Reshaping a two-helix minibinder against a YtkA-like protein

The target was a YtkA-like domain-containing protein from Desulfobulbaceae, possibly a single domain of it: MKRTLITSAILALLSLPAAAPAQSANDHSGHAMDHGSMAMNPAKTIMLGEQTVEGIKGMAHLNDVGAMMAQMGQKENYHFMIMFSDVKTGAAIEQGTVAVKIIDPKTSQPGEAIALMGMGNHFGADIVLPAKGEYHFQVGSKLSDGTKRQFTFHYTVQ

The starting design was a 64-residue minibinder: PSRALRRIFEDYAEQYEYYLDYLRRRRRAGRAGDDDAADQEVRINLSFFQTMLDRLRAALRRAA

Backbone model:
């Protein structure tokens, strides 16, 4: 009783919104509507694509988290994320040291490295893209095989 | 205020359930796989929304 005391998981589980599990915002019946339903996307999902480097595929996304972060009193407006997989086996790679440098269009110079934290199935960090223009993302990684790889992506803020 | 934050949580929860349900249906149909670009996109979105929902839950608890 004392070791399983109410202080642990039960209170966290009871924080589930009662309305959310009863609703699917995406009333879909099929396989053909995957991206059409994203019109309800509260976080703007931006696919940056994928790149394969030395047998590892990196797939990157940006999500607009500005509204969420503003409610939390934070300045970041995007969440950068990358997911890695082994091309030969298809296995996800979820351990490693990963960082991104962002090349600002105004300076054309890389900023300081931002650590990407492991978040289950991806590595990610909140970032600031403060102005319009083309941003480049230089992702440095040392994954579970000990090999260093660099991946590059870009996104134009309109 | 906390009402805006709850609305964001609910919207993110709906997106999470959308992608989770999509993945479940593909799995039942025998079409799920890591080499499928659609499945990989779904998996990265599930990972994003799962992470953000955890952060939103924590923020809602502090705001209450």
């Amino acid at each position: 009783m004392k070791r399983t005391l109410i202080t642990s998981a039960i209170l966290a589980l009871l924080s589930l919104p009662a309305a959310a599990p009863a609703q699917s915002a995406n009333d879909h019946s099929g396989h053909a509507m995957d991206h059409g339903s994203m019109a309800m996307n509260p976080a703007k999902t931006i696919m940056l694509g994928e790149q394969t480097v030395e047998g590892i595929k990196g797939m990157a996304h940006l999500n607009d988290v500005g509204a969420m972060m503003a409610q939390m009193g934070q300045k970041e407006n995007y969440h950068f994320m990358i997911m890695f997989s082994d091309v030969k086996t298809g296995a996800a790679i979820e351990q490693g040291t990963v960082a991104v440098k962002i090349i600002d269009p105004k300076t054309s110079q890389p900023g300081e490295a931002i650590a990407l934290m492991g978040m289950g199935n991806h590595f990610g960090a909140d970032i600031v893209l403060p102005a319009k223009g083309e941003y480049h993302f230089q992702v440095g990684s040392k994954l579970s095989d000990g090999t260093k790889r660099q991946f590059t992506f870009h996104y134009t803020v309109q | 205020p906390s009402r805006a934050l709850r609305r964001i949580f609910e919207d993110y929860a709906e997106q999470y359930e959308y992608y989770l349900d999509y993945l479940r249906r593909r799995r039942r149909a025998g079409r799920a796989g890591d080499d499928d670009a659609a499945d990989q996109e779904v998996r990265i979105n599930l990972s994003f929304f799962q992470t953000m929902l955890d952060r939103l839950r924590a923020a809602l608890r502090r705001a209450a």

The site was rich in methionine. The binder's first helix ran from the target's P42 and A43 to its helical residues M68 and Q71, while the second crossed target strands bearing M59, H61, M81 and H122. Every structure and change in binding here was computed, and none was measured. Each mutant was built on, and compared with, the best design so far, the incumbent.

With E14→P applied, binding was predicted to be reduced. The first-helix glutamate had only grazed the target's M40, and proline made no lasting contact. The binder shifted, and its I8 left the target's A67. Proline cannot donate a backbone hydrogen bond, so it probably disturbed the helix.

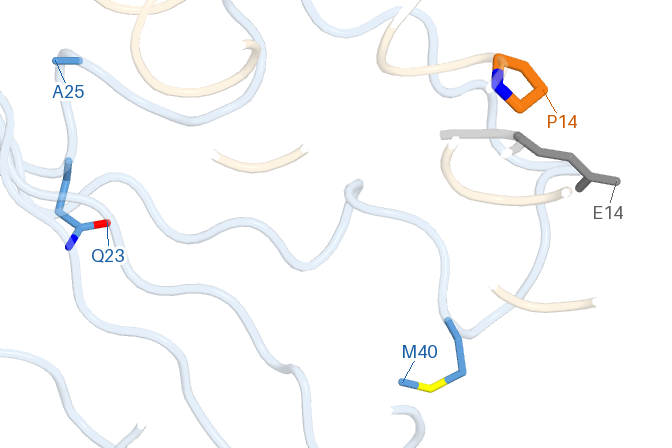
E14→P near target Q23, A25 and M40, with the old side chain gray, the new one orange and target residues blue. Throughout, dashed lines are the polar contacts of just the one model drawn; the discussion ignores those that don't recur across predictions.

L5→I with F9→L, both in the first helix, was modelled as a large setback. Position 5 nearly lost hold of the target's Q71, while position 9, previously without a steady partner, reached Q71 and M72. The binder moved, and its I8 left the target's A67 and M68. Neither mutation could be blamed individually.

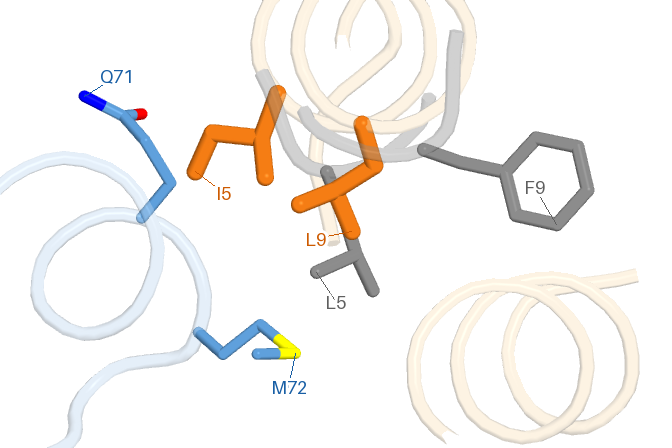
L5→I and F9→L beside target Q71 and M72, with the old binder laid onto the new pose.

Predicted affinity after I44→M stood above that of the incumbent. In the second helix, isoleucine had rested against the target's M59, H61, M81 and M83, and methionine exchanged M83 for H122. A longer, flexible side chain plausibly fitted this patch of sulfur atoms and rings better. The binder also resettled, bringing its loop residue D35 against the target's G90 and A91. This mutant became the incumbent.

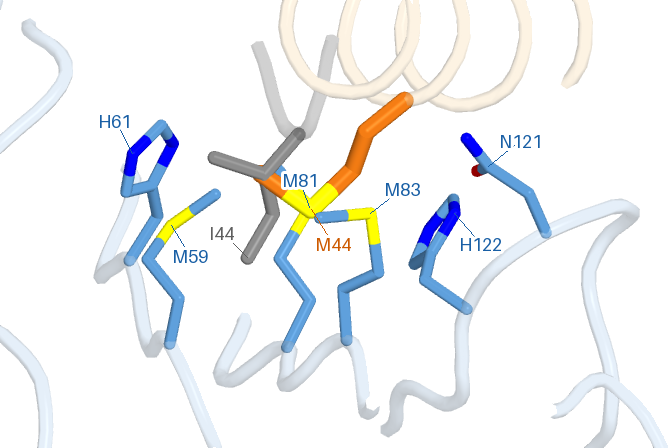
I44→M among target M59, H61, M81, M83 and H122.

With S47→T and L56→M applied to the second helix, binding was expected to be enhanced. Serine had hydrogen-bonded to the backbone of the target's M119, whereas threonine, with its extra methyl group, nestled against M119 and H122. Position 56 kept the target's M68 but released M72, which the binder's L5 picked up. Snugger nonpolar contact may have helped, though the credit could not be divided. Both mutations were carried forward alongside M44.

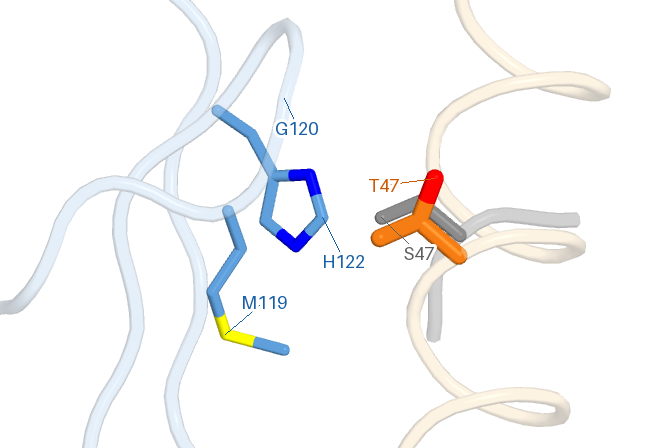
S47→T beside target M119, G120 and H122.

Y12→L was a setback in the prediction. The first-helix tyrosine had spanned the target's P42, A43 and M68, but leucine only brushed M68, and the pose changed. The broad ring was apparently needed to bridge the target's loop and helix.

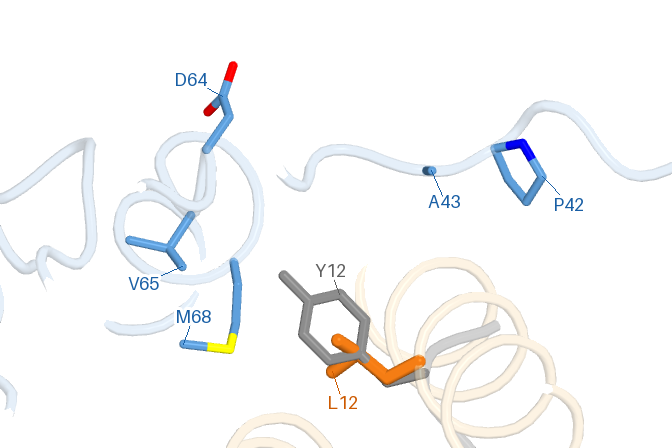
Y12→L near target P42, A43, V65 and M68.

Computed affinity after D35→G and A63→Q stood far below the incumbent's. Glycine gave up the binder loop's contact with the target's G90 and A91, and the binder slid. Position 63, at the end of the second helix, had no regular partner in either form. A looser loop was a possible cause, but was not tested separately.

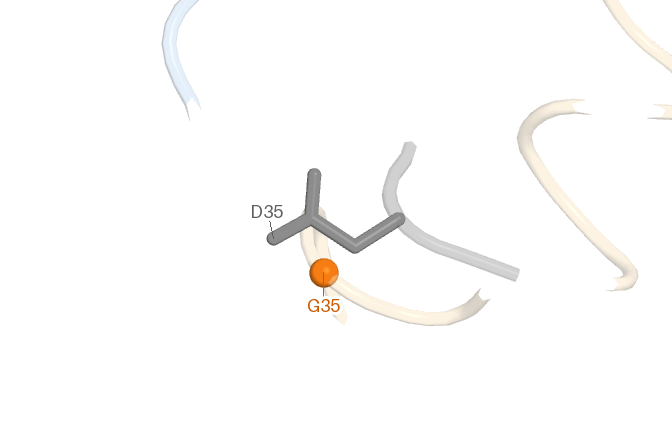
D35→G, with the old binder laid onto the new pose and no target residue close enough to draw.

With Q15→A and D34→P applied, predicted binding was roughly maintained. The first-helix glutamine had hydrogen-bonded to the backbone of the target's S37 and touched N41 and P42, of which alanine kept only P42. Binder loop position 34 stayed clear of the target. The hydrogen bond therefore looked dispensable, at least in this pairing. The incumbent remained.

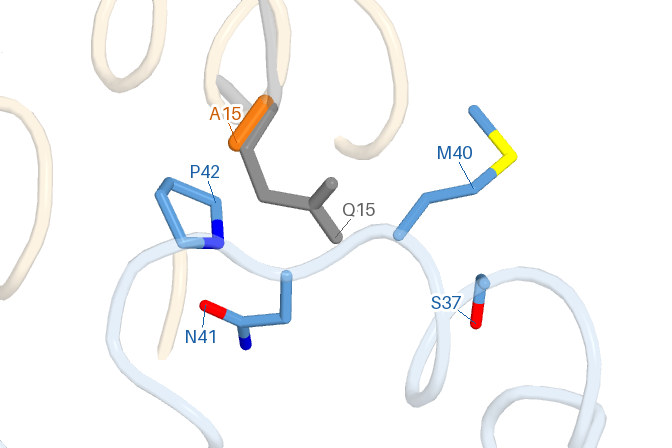
Q15→A beside target S37, M40, N41 and P42.

Q15→R with A38→S was predicted to be a severe setback. No reliable pose emerged, so there were no new contacts to inspect. Bulky, charged arginine may not have fitted beside the target's S37, N41 and P42, where alanine had been tolerated. Equally, polar serine in the second helix may have spoiled A38's contact with the target's A32.

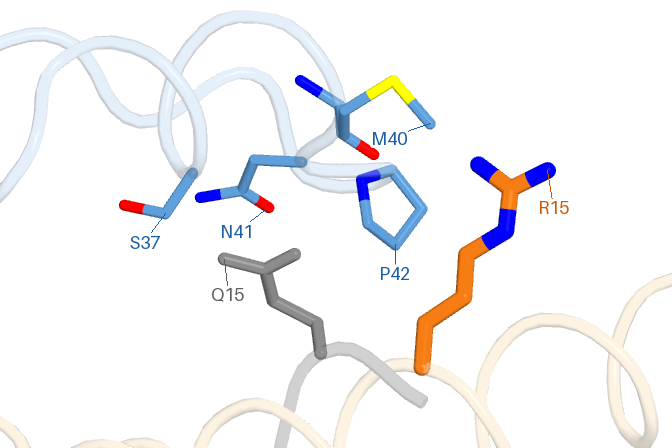
Q15→R laid onto the earlier design's pose, near target S37, M40, N41 and P42.

Modelled affinity after I8→V and F49→Y stood far below that of the incumbent. In the first helix, the shorter valine lost the target's A67 and M68 and only skimmed Q71. In the second, position 49 left the target's A43 for a faint touch on T45, and the whole binder shifted. This pair alone could not show which mutation mattered.

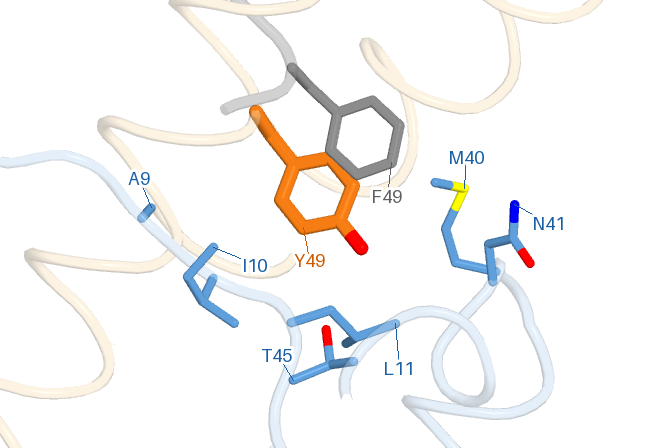
F49→Y near target M40, N41 and T45, with the old binder laid onto the new pose.

With A4→T applied, binding was expected to stay about the same. Both side chains leaned on the target's Q71, suggesting that the start of the first helix had room for a small polar group but gained nothing from it. Alanine was retained.

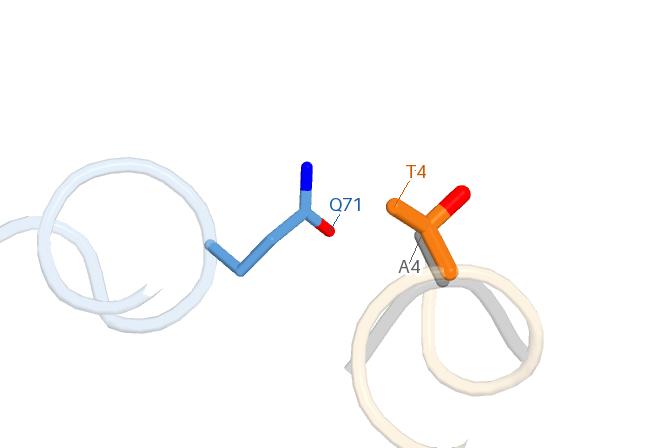
A4→T beside target Q71.

L46→I was a large predicted setback. Neither side chain held any target residue, yet the binder moved and its A4, L5 and I8 lost their respective target partners Q71, M72 and A67. Contacts at position 46 did not explain this. Isoleucine branches close to the backbone and may have altered how the second helix sat against the first.

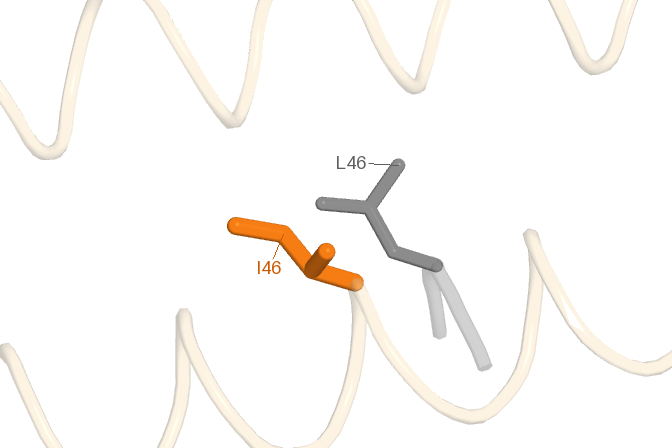
L46→I, with the old binder laid onto the new pose and no target residue close enough to draw.

Computed affinity after F49→Y alone stood far below the incumbent's. Phenylalanine had simply lain against the target's A43. Tyrosine kept that contact, touched P42, and hydrogen-bonded to N41, T45 and the A43 backbone. But the binder shifted, and the start of its first helix lost its usual partners. In both tyrosine mutants, accommodating the hydroxyl may have displaced the binder. Since this mutation sufficed for a large loss, the earlier pair said little about valine at position 8.

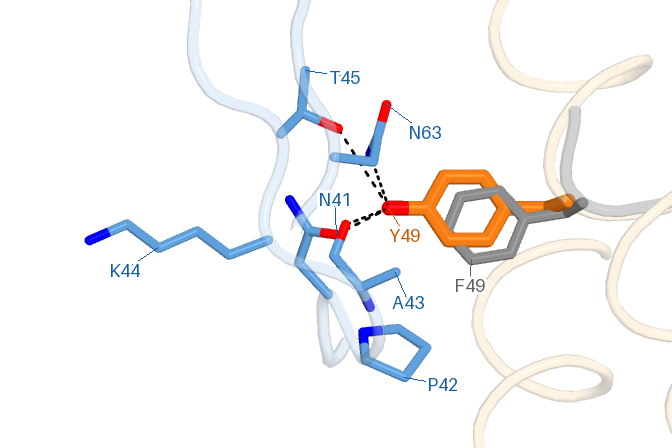
F49→Y among target N41, P42, A43, T45 and N63.

With Q40→D and A63→Q applied, binding was predicted to be sharply reduced. The second-helix Q40 had touched the target's M83 and hydrogen-bonded to the G90 backbone, while its own backbone bonded to N121. In a shifted pose, aspartate met the target's M59 and formed a salt bridge with K57, but also approached the like-charged E50. That repulsion may have contributed. Position 63 again stayed off the target, though A63→Q had now appeared in two poor mutants and could not be cleared.

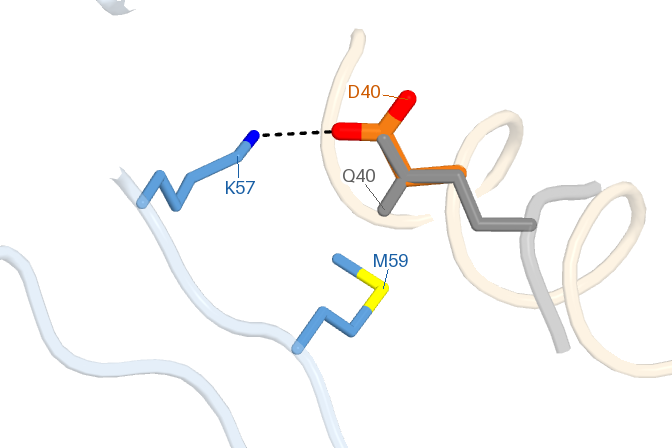
Q40→D near target K57 and M59, with the old binder laid onto the new pose.

Q50→A was a wash in the prediction, consistent with a second-helix position that engaged the target in neither form. The binder's Q15 and Y18 lost some contacts at no evident cost. The mutation was not kept.

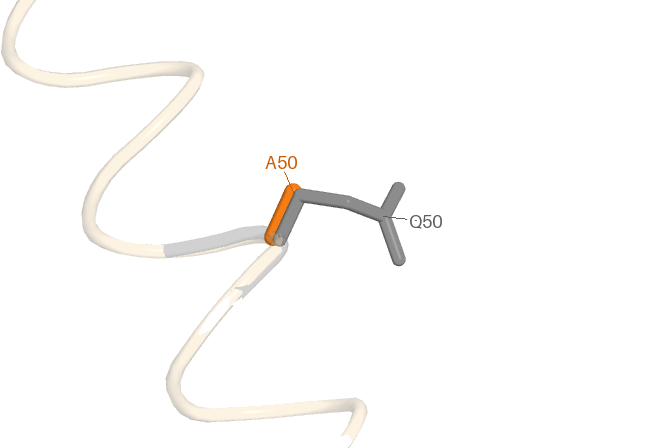
Q50→A, with no target residue close enough to draw.

Predicted affinity after Y19→F stood below that of the incumbent. The first-helix tyrosine had touched the target's M33, and phenylalanine added S37, M40, N41 and P42. Meanwhile the binder's D11 and Y12 lost P42. The more hydrophobic ring may have rearranged this stretch of the target at its neighbours' expense.

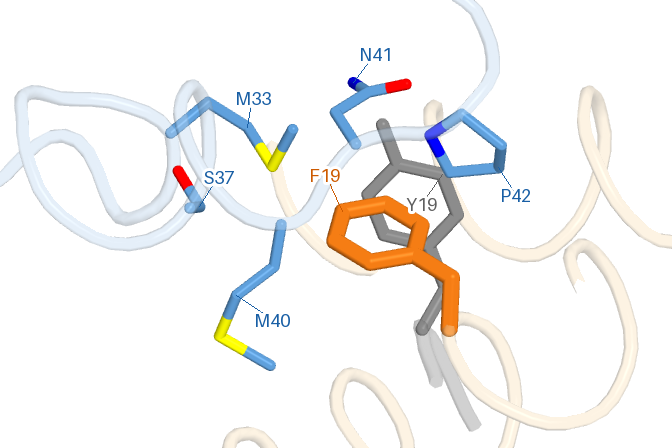
Y19→F near target M33, S37, M40, N41 and P42, with the old binder laid onto the new pose.

With E41→Q and R55→Y applied to the second helix, modelled binding was reduced. Glutamate had hydrogen-bonded to the target's H31 and H61. Glutamine kept H61 and neighbouring M59, but lost H31 and M33. Tyrosine reached the target's M69 and M72, yet replaced the salt bridge to D126 with a hydrogen bond, and the pose moved. Losing either charge could have been responsible.

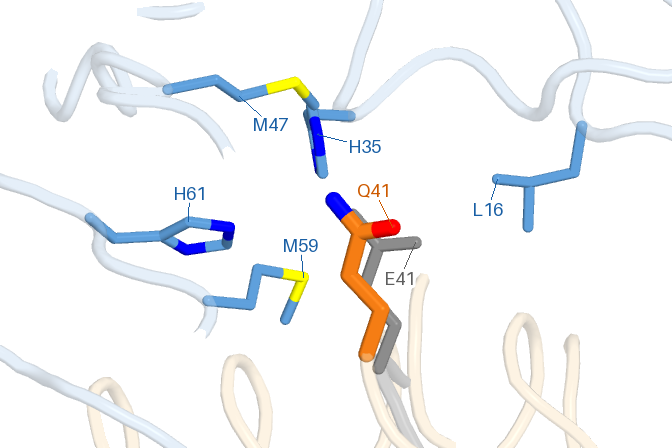
E41→Q near target H35, M47, M59 and H61, with the old binder laid onto the new pose.

V42→Y was a major predicted setback. The second-helix valine had sat against the target's M33, and with tyrosine the complex had no dependable pose. The large ring was probably too much for that space.

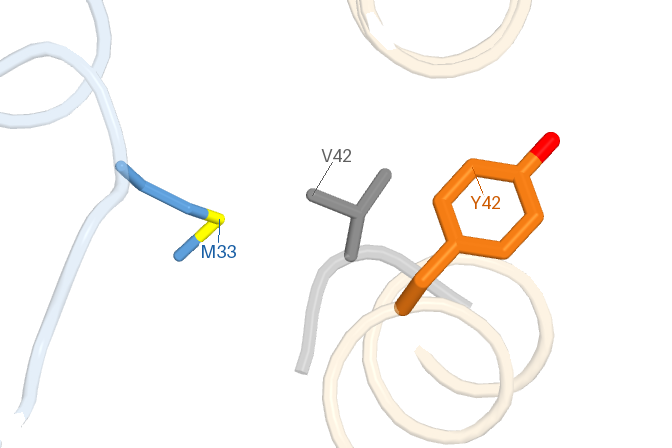
V42→Y laid onto the earlier design's pose, beside target M33.

The best design overall carried I44→M, S47→T and L56→M, and was predicted to bind better than the start, with a confidently modelled interface: PSRALRRIFEDYAEQYEYYLDYLRRRRRAGRAGDDDAADQEVRMNLTFFQTMLDRMRAALRRAA

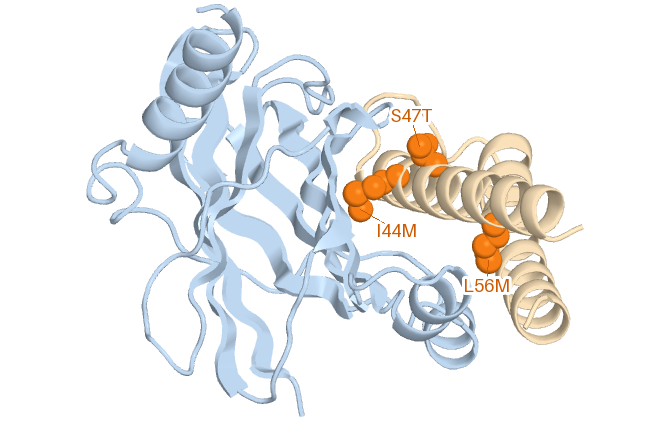
The whole final complex, with the target pale blue, the binder pale orange and side chains that differ from the start as orange spheres.

For this target, the predictions favored nonpolar surface fitted to its methionines and histidines. On the binder's second helix, that meant flexible methionine at 44 and, as a pair, threonine at 47 and methionine at 56. Binder F48, never varied, lay against the target's V65, H79 and M81. The first helix contributed aliphatic L5 and I8 along the target's helix, and an aromatic ring at 12 to bridge P42 and M68.

Around that core, the predictions favored keeping compact V42, hydroxyl-free F49, and Y19 and L46 as they were. Evidence from paired mutations more tentatively supported neutral Q40, acidic E41 by the target's histidines and basic R55 opposite its D126. Binder positions 4 and 50 tolerated modest changes. The things to avoid were proline within the first helix, bulk at 42, and extra contacts gained by displacing established ones.